# Fitting a nanobody to a JAB domain protein

The binder covers a surface of the JAB domain-containing protein from Sphingomonas daechungensis where strands, loops and helices meet. Several leucines form a nonpolar patch there, bordered by polar and charged side chains. The binder is a nanobody that reaches this surface with its three binding loops, CDR1, CDR2 and CDR3.

Target sequence: MRYQRAEQPLKLDGPEAAQALFAGCFAESDPARECLWIAHVDSELNCIHLTRHDGIEGEADLPIRAIIADALLQQSSGLLLAHNHPSGDPTPSRMDCLSTRRLAAAASALDCQVLDHLIFAGERSISFRSLGYL

Starting nanobody: EVQLVESGGGLVQPGGSLRLSCAASDYIFSYATMGWYRQAPGKGREFVAAINYGGGTEYADSVKGRFTISRDNSKNTVYLQMNSLRAEDTAVYYCAALLNVDDEEYYWGQGTQVTVSS

Predicted complex (target, then binder):
């Protein structure tokens, strides 16, 4: 019989933890293509679900219905979002900001909070919450 | 079902000190901007101090230099150290949390009374 320690839950309890998770996600993906990663957390900030959505960009809406459906199914307390800008400029677009605010309002109605939105561009990343957009 | 619970209020003489605490029930509030507001009898609720996700602080002019806000995310708790208290600081002090700046939807505690009197 082989002893196995219970795997520690991945706790997303600060900007470094969230950045490290998503940096790993984007390191294994095509940097020329935009994609969106969403981490769902419980009330103790344990990551309970992770999804990817391909083919999104600044002029397209976030897939809000799909995200909300996932959040409801998982009973998520919080959401962390990340997407990449192939251009190398991590500046949030107007649509990035508008769509994130729309998602936050919809999630809040379900007692689920958008905790942050990170944008990765090359070696750079930014946080919506650190910049005051959330 | 998010709850903010204030404690540490009481009666103190002018020039004295108090430390208020605010415990949040949900660790998602470690991402929130947390703050303190106060309401004196017959007056509206007024801003006292705030601390954001990155640790940046803001204070009302009337308390700057006397009050210090801080947070300990490992305990999911925000503090207000109040020094050099004056009679004008007498109020009910409310803890507040803001997770979505666009909604301006604040989560509020029930308040703790601070009374500064001889």
């Amino acid at each position: 019989m082989r002893y196995q320690r219970a795997e520690q839950p991945l706790k997303l309890d600060g900007p470094e933890a969230a950045q490290a998770l998503f940096a790993g996600c984007f390191a294994e993906s095509d940097p020329a293509r935009e994609c969106l990663w969403i981490a769902h957390v419980d009330s103790e900030l344990n990551c309970i679900h992770l999804t990817r959505h391909d083919g999104i960009e600044g002029e397209a809406d976030l897939p809000i219905r799909a995200i909300i459906a996932d959040a409801l199914l998982q009973q998520s307390s919080g959401l962390l979002l990340a997407h990449n800008h192939p251009s190398g400029d991590p500046t949030p677009s107007r649509m990035d900001c508008l769509s994130t605010r729309r998602l936050a309002a919809a999630a809040s109605a379900l007692d689920c909070q958008v905790l942050d939105h990170l944008i990765f561009a090359g070696e750079r990343s930014i946080s919506f919450r650190s910049l005051g957009y959330l | 079902e998010v709850q903010l619970v204030e404690s540490g209020g009481g009666l103190v003489q002018p020039g004295g000190s108090l430390r208020l605490s605010c415990a949040a029930s949900d660790y998602i509030f470690s991402y929130a901007t947390m703050g303190w507001y106060r309401q004196a009898p017959g007056k509206g609720r007024e801003f006292v101090a705030a601390i954001n996700y990155g640790g940046g602080t803001e204070y009302a002019d009337s308390v700057k230099g006397r009050f210090t806000i801080s947070r300990d995310n490992s305990k999911n708790t925000v503090y207000l150290q109040m020094n050099s208290l004056r009679a004008e600081d007498t109020a009910v002090y409310y803890c507040a949390a803001l997770l979505n700046v666009d909604d301006e939807e604040y989560y509020w505690g029930q308040g703790t009374q601070v009374t500064v009197s001889s």

All structures and outcomes here are computed predictions, untested by experiment. Residues are numbered sequentially along each chain, without an antibody numbering scheme. Every swap is in the binder and is made on the current lead, the best design so far.

## Trial 1: I28H+Y31F

In CDR1, Ile28 rests against target Leu45, Ser77, Gln113 and Leu115. Binder Tyr31 touches target Leu45, Leu80, Leu115 and Arg129 and hydrogen-bonds to the Leu12 backbone.

Predicted affinity decreases sharply, and the starting design stays. The variant has no reliable placement. Added polarity at 28 or the missing hydroxyl at 31 could be responsible.

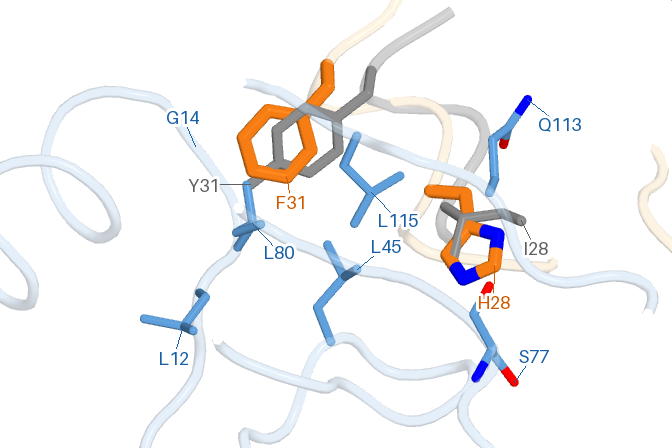
I28H+Y31F near target Leu12, Leu45 and Leu115, with old side chains gray, new ones orange and target residues blue. These views use one predicted model apiece and draw its polar contacts as dashes; the text counts only contacts that most of the models share.

## Trial 2: I28Y

Ile28 alone changes, beside target Leu45 and Leu115.

The swap is predicted to weaken binding and is dropped. No dependable pose emerges, so it is only an inference that tyrosine is too bulky here.

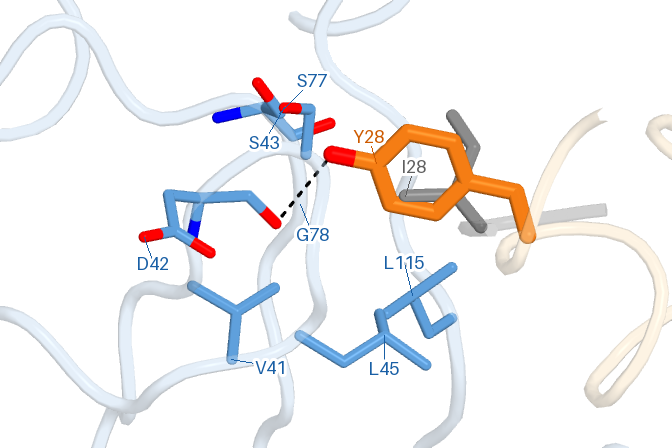
I28Y among target Ser43, Leu45, Ser77 and Leu115.

## Trial 3: I28F+D102Y

Ile28, on the leucine patch, changes together with CDR3 Asp102, which forms a salt bridge with target Arg101.

Predicted affinity is about the same, and neither swap is kept. Phe28 additionally reaches target Val41, Ser43 and Gly78, while Tyr102 touches target Arg101, Ala104 and Leu134 and hydrogen-bonds to the Tyr133 backbone. However, binder Tyr27 loses its backbone hydrogen bond with target Ser43. Gains and losses may cancel.

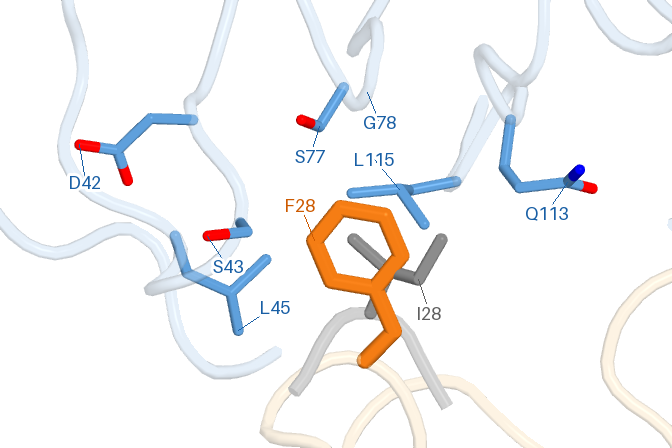
I28F beside target Ser43, Leu45 and Gly78.

## Trial 4: I28V

This swap trims a carbon from Ile28, which touches target Leu45, Ser77, Gln113 and Leu115.

Predicted binding hardly changes, so isoleucine stays. Val28 retains only target Ser77 and Leu115. Like isoleucine, valine is nonpolar and branches at the beta carbon, next to the backbone, which may be enough here.

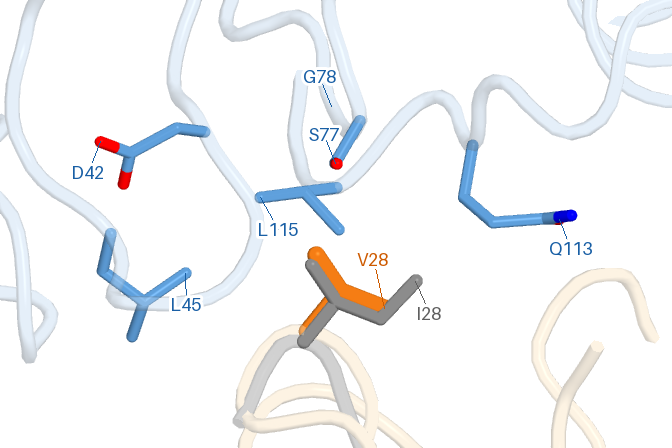
I28V near target Leu45, Ser77 and Leu115.

## Trial 5: Y31W

Tyr31 lies on the leucine patch and hydrogen-bonds to the backbone of target Leu12.

With tryptophan, predicted affinity holds level, and the current lead is unchanged. Trp31 keeps that bond, presumably through its ring NH, and spreads onto target Asp13, Gly14, Pro15, Ala18 and Asp116. It gives up the contacts with target Arg129, including a backbone hydrogen bond, perhaps offsetting the broader packing.

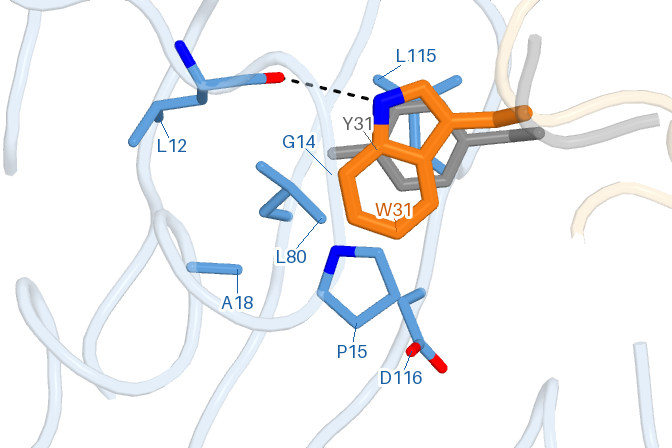
Y31W among target Leu12, Pro15, Leu80 and Asp116.

## Trial 6: D103L

Asp103, in CDR3, makes no consistent contact with the target.

Leucine is predicted to strengthen binding, and this variant becomes the current lead. Leu103 settles against Ala105 on a target helix, and binder Glu105 gains a hydrogen bond to target Ser108. Leucine probably suits alanine's methyl group better than a carboxylate, which is costly to remove from water.

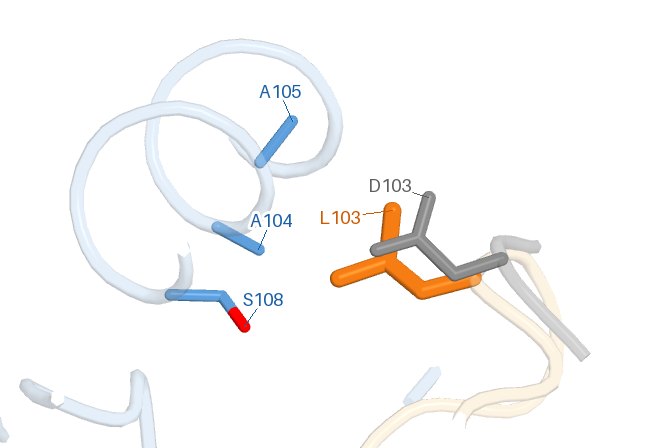
D103L beside target Ala104, Ala105 and Ser108.

## Trial 7: Y31D

Aspartate replaces the Tyr31 ring that covers target Leu45, Leu80 and Leu115.

Predicted affinity is far lower, and the swap is discarded. The binder cannot be placed with confidence. A short, charged side chain likely neither covers the leucines nor replaces tyrosine as a hydrogen bond donor.

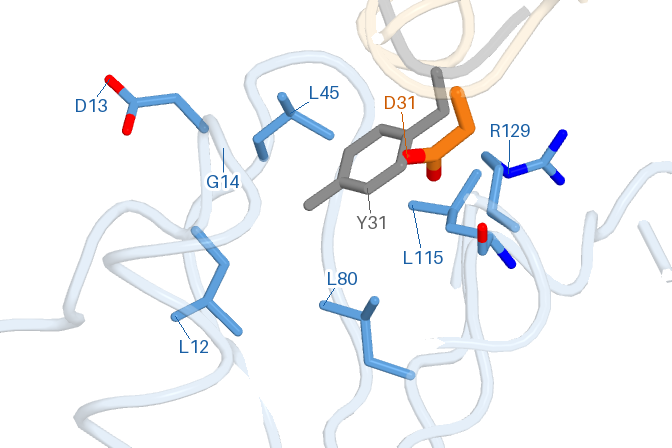
Y31D laid onto the earlier design's pose, near target Leu12, Leu45, Leu80 and Leu115.

## Trial 8: I28F

In the current lead, Ile28 contacts target Ser77, Gln113 and Leu115. Phenylalanine now comes without a second swap.

It is predicted to impair binding and is not kept. Phe28 again reaches target Val41, Ser43 and Gly78, but backbone hydrogen bonds disappear between binder Tyr27 and target Ser43, and between binder Tyr31 and target Arg129. The ring may make room for itself by displacing CDR1.

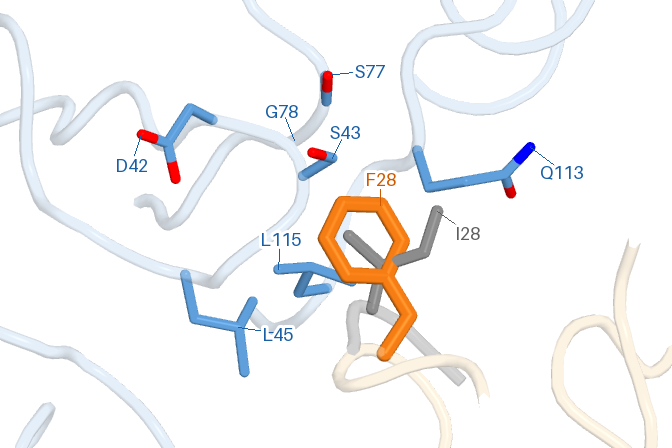
I28F among target Ser43, Ser77, Gly78 and Leu115.

## Trial 9: V101L

Val101 of CDR3 leans on Leu134, the last residue of the target chain.

Predicted affinity is essentially unchanged, and valine stays. Leu101 only grazes target Gly132 and Leu134, so the extra carbon seems to find nothing to fill.

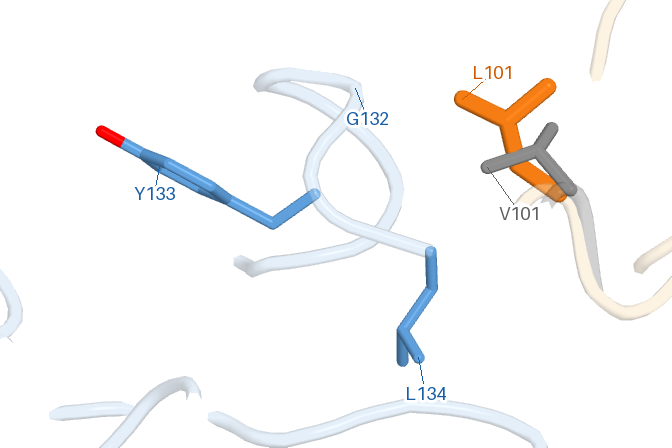
V101L next to target Gly132, Tyr133 and Leu134.

## Trial 10: Y31W+E105K

Tyr31 sits on the leucine patch, while Glu105 in CDR3 hydrogen-bonds to target Ser108.

Predicted affinity increases, and both swaps enter the current lead. Trp31 packs broadly as in trial 5, this time keeping the backbone hydrogen bond to target Arg129. Binder Tyr53 gains hydrogen bonds to target Ser130, and Lys105 merely brushes target Ser108. Tryptophan alone is neutral in the starting design, so the gain could come from lysine, from a better seated tryptophan, or from both.

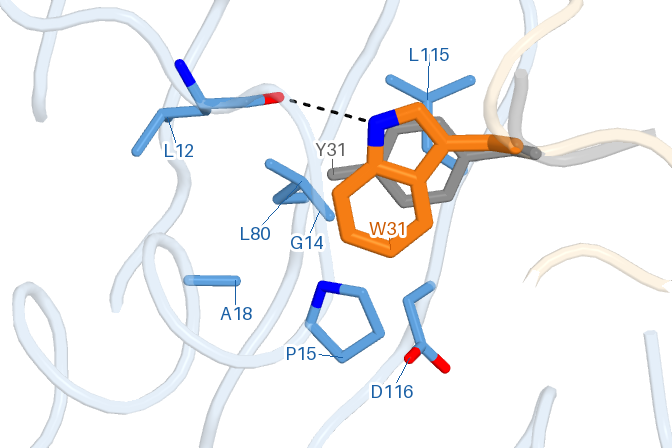
Y31W surrounded by target Leu12, Pro15, Ala18 and Leu115.

## Trial 11: W31F+L99E

Trp31 hydrogen-bonds to the backbone of target Leu12. In CDR3, Leu99 lies against target Gln113, and its backbone bonds to target Arg129.

The pair is predicted to weaken binding greatly and is rejected. No trustworthy pose results. Phenylalanine lacks a side-chain donor, and glutamate puts charge at a packing position. Both trials containing Phe31 fare very poorly, but neither isolates it.

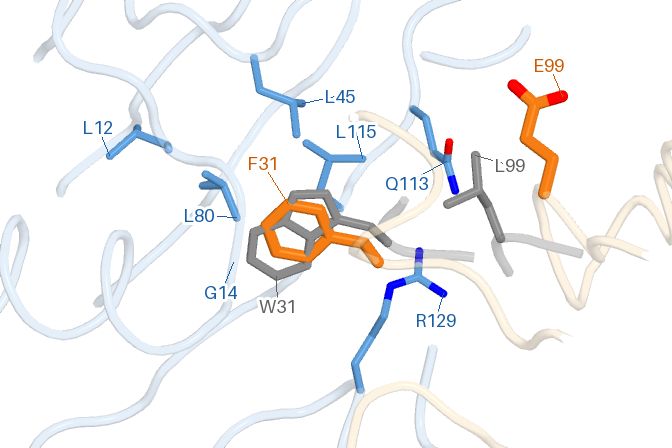
W31F+L99E near target Leu12, Gln113 and Arg129.

## Trial 12: W31Y+L103D

Two positions revert to their starting residues: Trp31 on the leucine patch and Leu103 against target Ala105.

Predicted affinity is lower, so the current lead stands. Tyr31 covers less surface, binder Tyr53 loses its bonds to target Ser130, and Asp103 exchanges nonpolar packing for a hydrogen bond to target Ser108. Trial 6 suggests that losing leucine contributes, though its share is unknown.

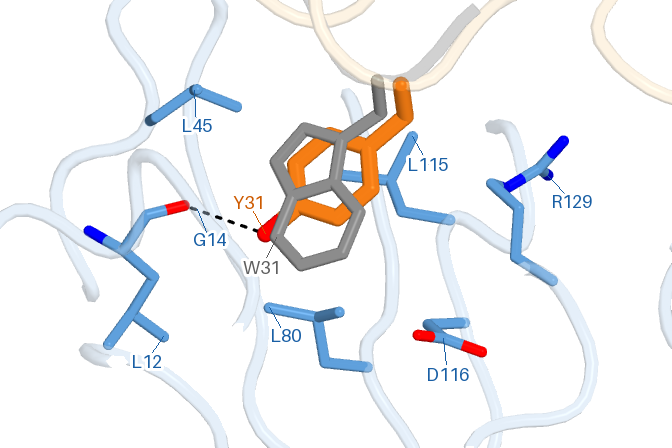
W31Y among target Leu12, Leu80, Leu115 and Arg129.

## Trial 13: D102G

Asp102 lies against target Arg101 and forms a salt bridge with it.

Removing the side chain leaves predicted affinity much as it is, and aspartate stays. Gly102 has no lasting target contact. The salt bridge may be worth little, as is common when water competes for both charges.

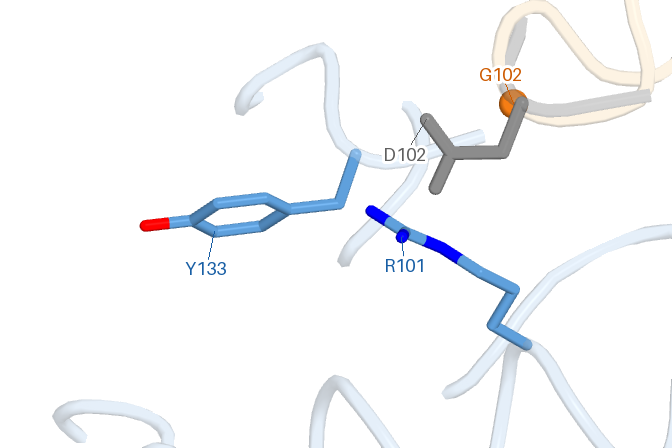
D102G near target Arg101 and Tyr133.

## Trial 14: I28L

Ile28, now touching target Leu45, Ser77 and Gln113, becomes its isomer leucine.

Predicted affinity decreases, and isoleucine is retained. Leu28 keeps those neighbors and adds target Leu115, while binder Tyr53 loses its bond to the backbone of target Ser130. These contacts do not clearly explain the result. Since valine is tolerated, beta branching may matter.

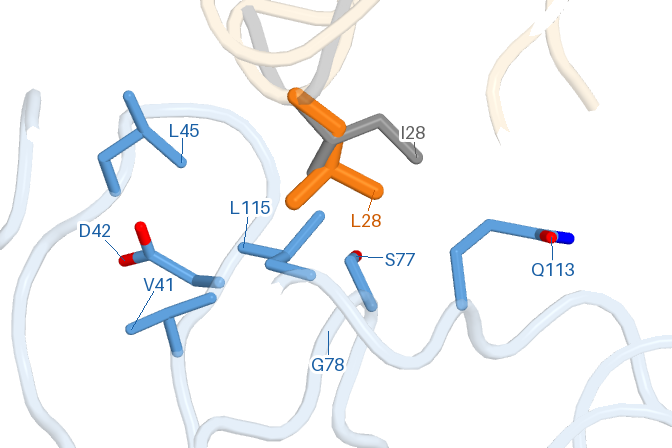
I28L beside target Leu45, Ser77, Gln113 and Leu115.

## Trial 15: S30D

Ser30 in CDR1 makes only glancing contact with target Asp13 and Leu45.

Aspartate is predicted to impair binding severely, so serine stays. The modelled complex is too uncertain to yield contacts. Repulsion from target Asp13 is a plausible cause, as is burying a charge beside target Leu45.

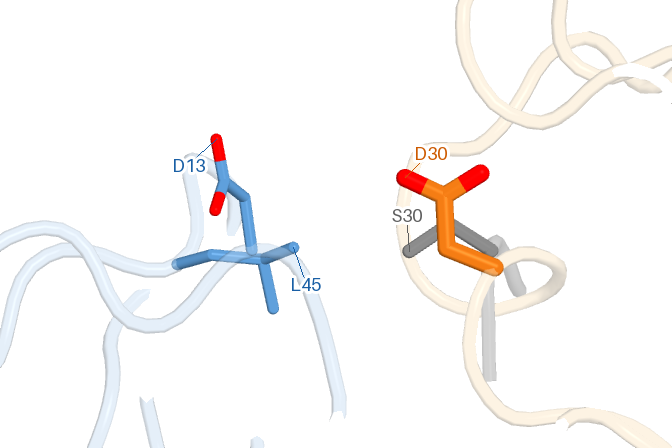
S30D next to target Asp13 and Leu45.

## Trial 16: Y107F

Tyr107 in CDR3 hydrogen-bonds to target Gln113, and this swap removes its hydroxyl.

The change is predicted to improve binding and joins the current lead. Phe107 only skims target Gln113. Binder Lys105 gains a hydrogen bond to target Ser108, while binder Tyr53 loses one to the backbone of target Ser130. CDR3 may settle differently, but the contacts offer no clear explanation.

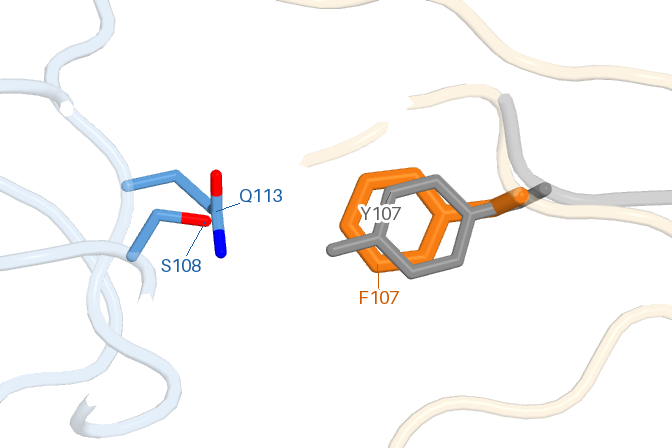
Y107F near target Ser108 and Gln113.

## Trial 17: D102G

In the current lead, Asp102 still touches target Arg101, though without a salt bridge.

Predicted affinity again shows no real change, and the swap is not adopted. Gly102 loses the contact, supporting the inference that this side chain contributes little.

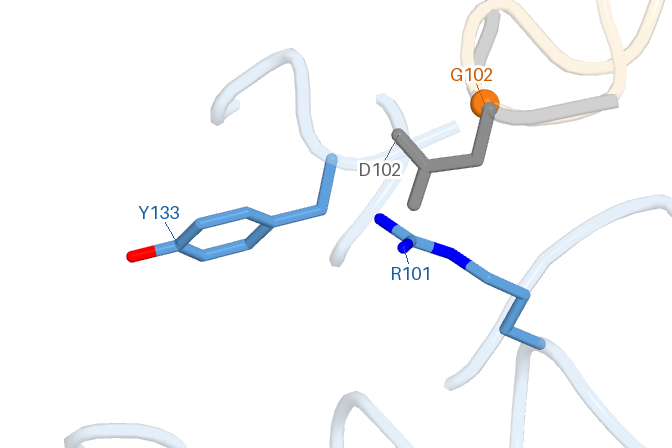
D102G beside target Arg101 and Tyr133.

## The best design and what the target wants

The best design is the lead from trial 16, carrying Y31W+D103L+E105K+Y107F. Its predicted affinity is far higher than that of the starting design, and its interface is modelled with moderate confidence.

Final nanobody: EVQLVESGGGLVQPGGSLRLSCAASDYIFSWATMGWYRQAPGKGREFVAAINYGGGTEYADSVKGRFTISRDNSKNTVYLQMNSLRAEDTAVYYCAALLNVDLEKYFWGQGTQVTVSS

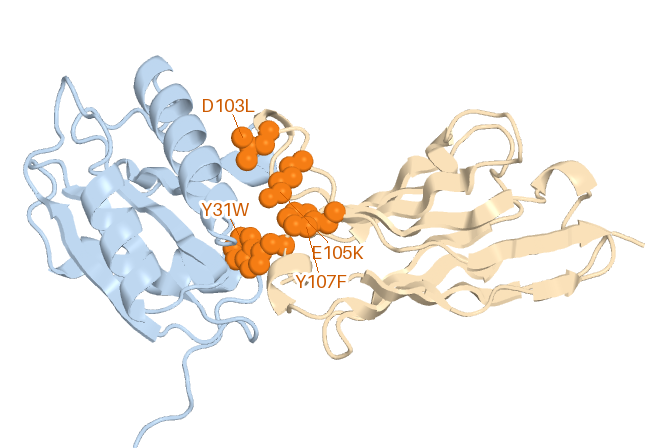
The final complex, with the target pale blue, the binder pale orange and side chains that differ from the start as orange spheres.

The predictions favor a binder anchored by CDR1 on target Leu45, Leu80 and Leu115. Binder position 31 suits an aromatic residue that can donate a hydrogen bond to the backbone of target Leu12: tryptophan, as in the best design, or tyrosine. Position 28 suits compact, beta-branched isoleucine or valine, with the neighboring Tyr27 backbone paired to target Ser43. In CDR2, Tyr53 adds contacts with target Pro15, Arg129 and Ser130, though it is never varied.

In CDR3, the predictions favor leucine at 103 against the target's helical alanines and phenylalanine at 107. Binder Leu99 and Lys105 belong to the best combination, but neither is tested alone. Position 101 tolerates leucine, and 102 can do without its side chain.

The predictions argue against aspartate at binder position 30 or 31, and against leucine or an aromatic ring at 28. Phenylalanine at 31 and glutamate at 99 are also suspect, although that evidence comes only from paired swaps.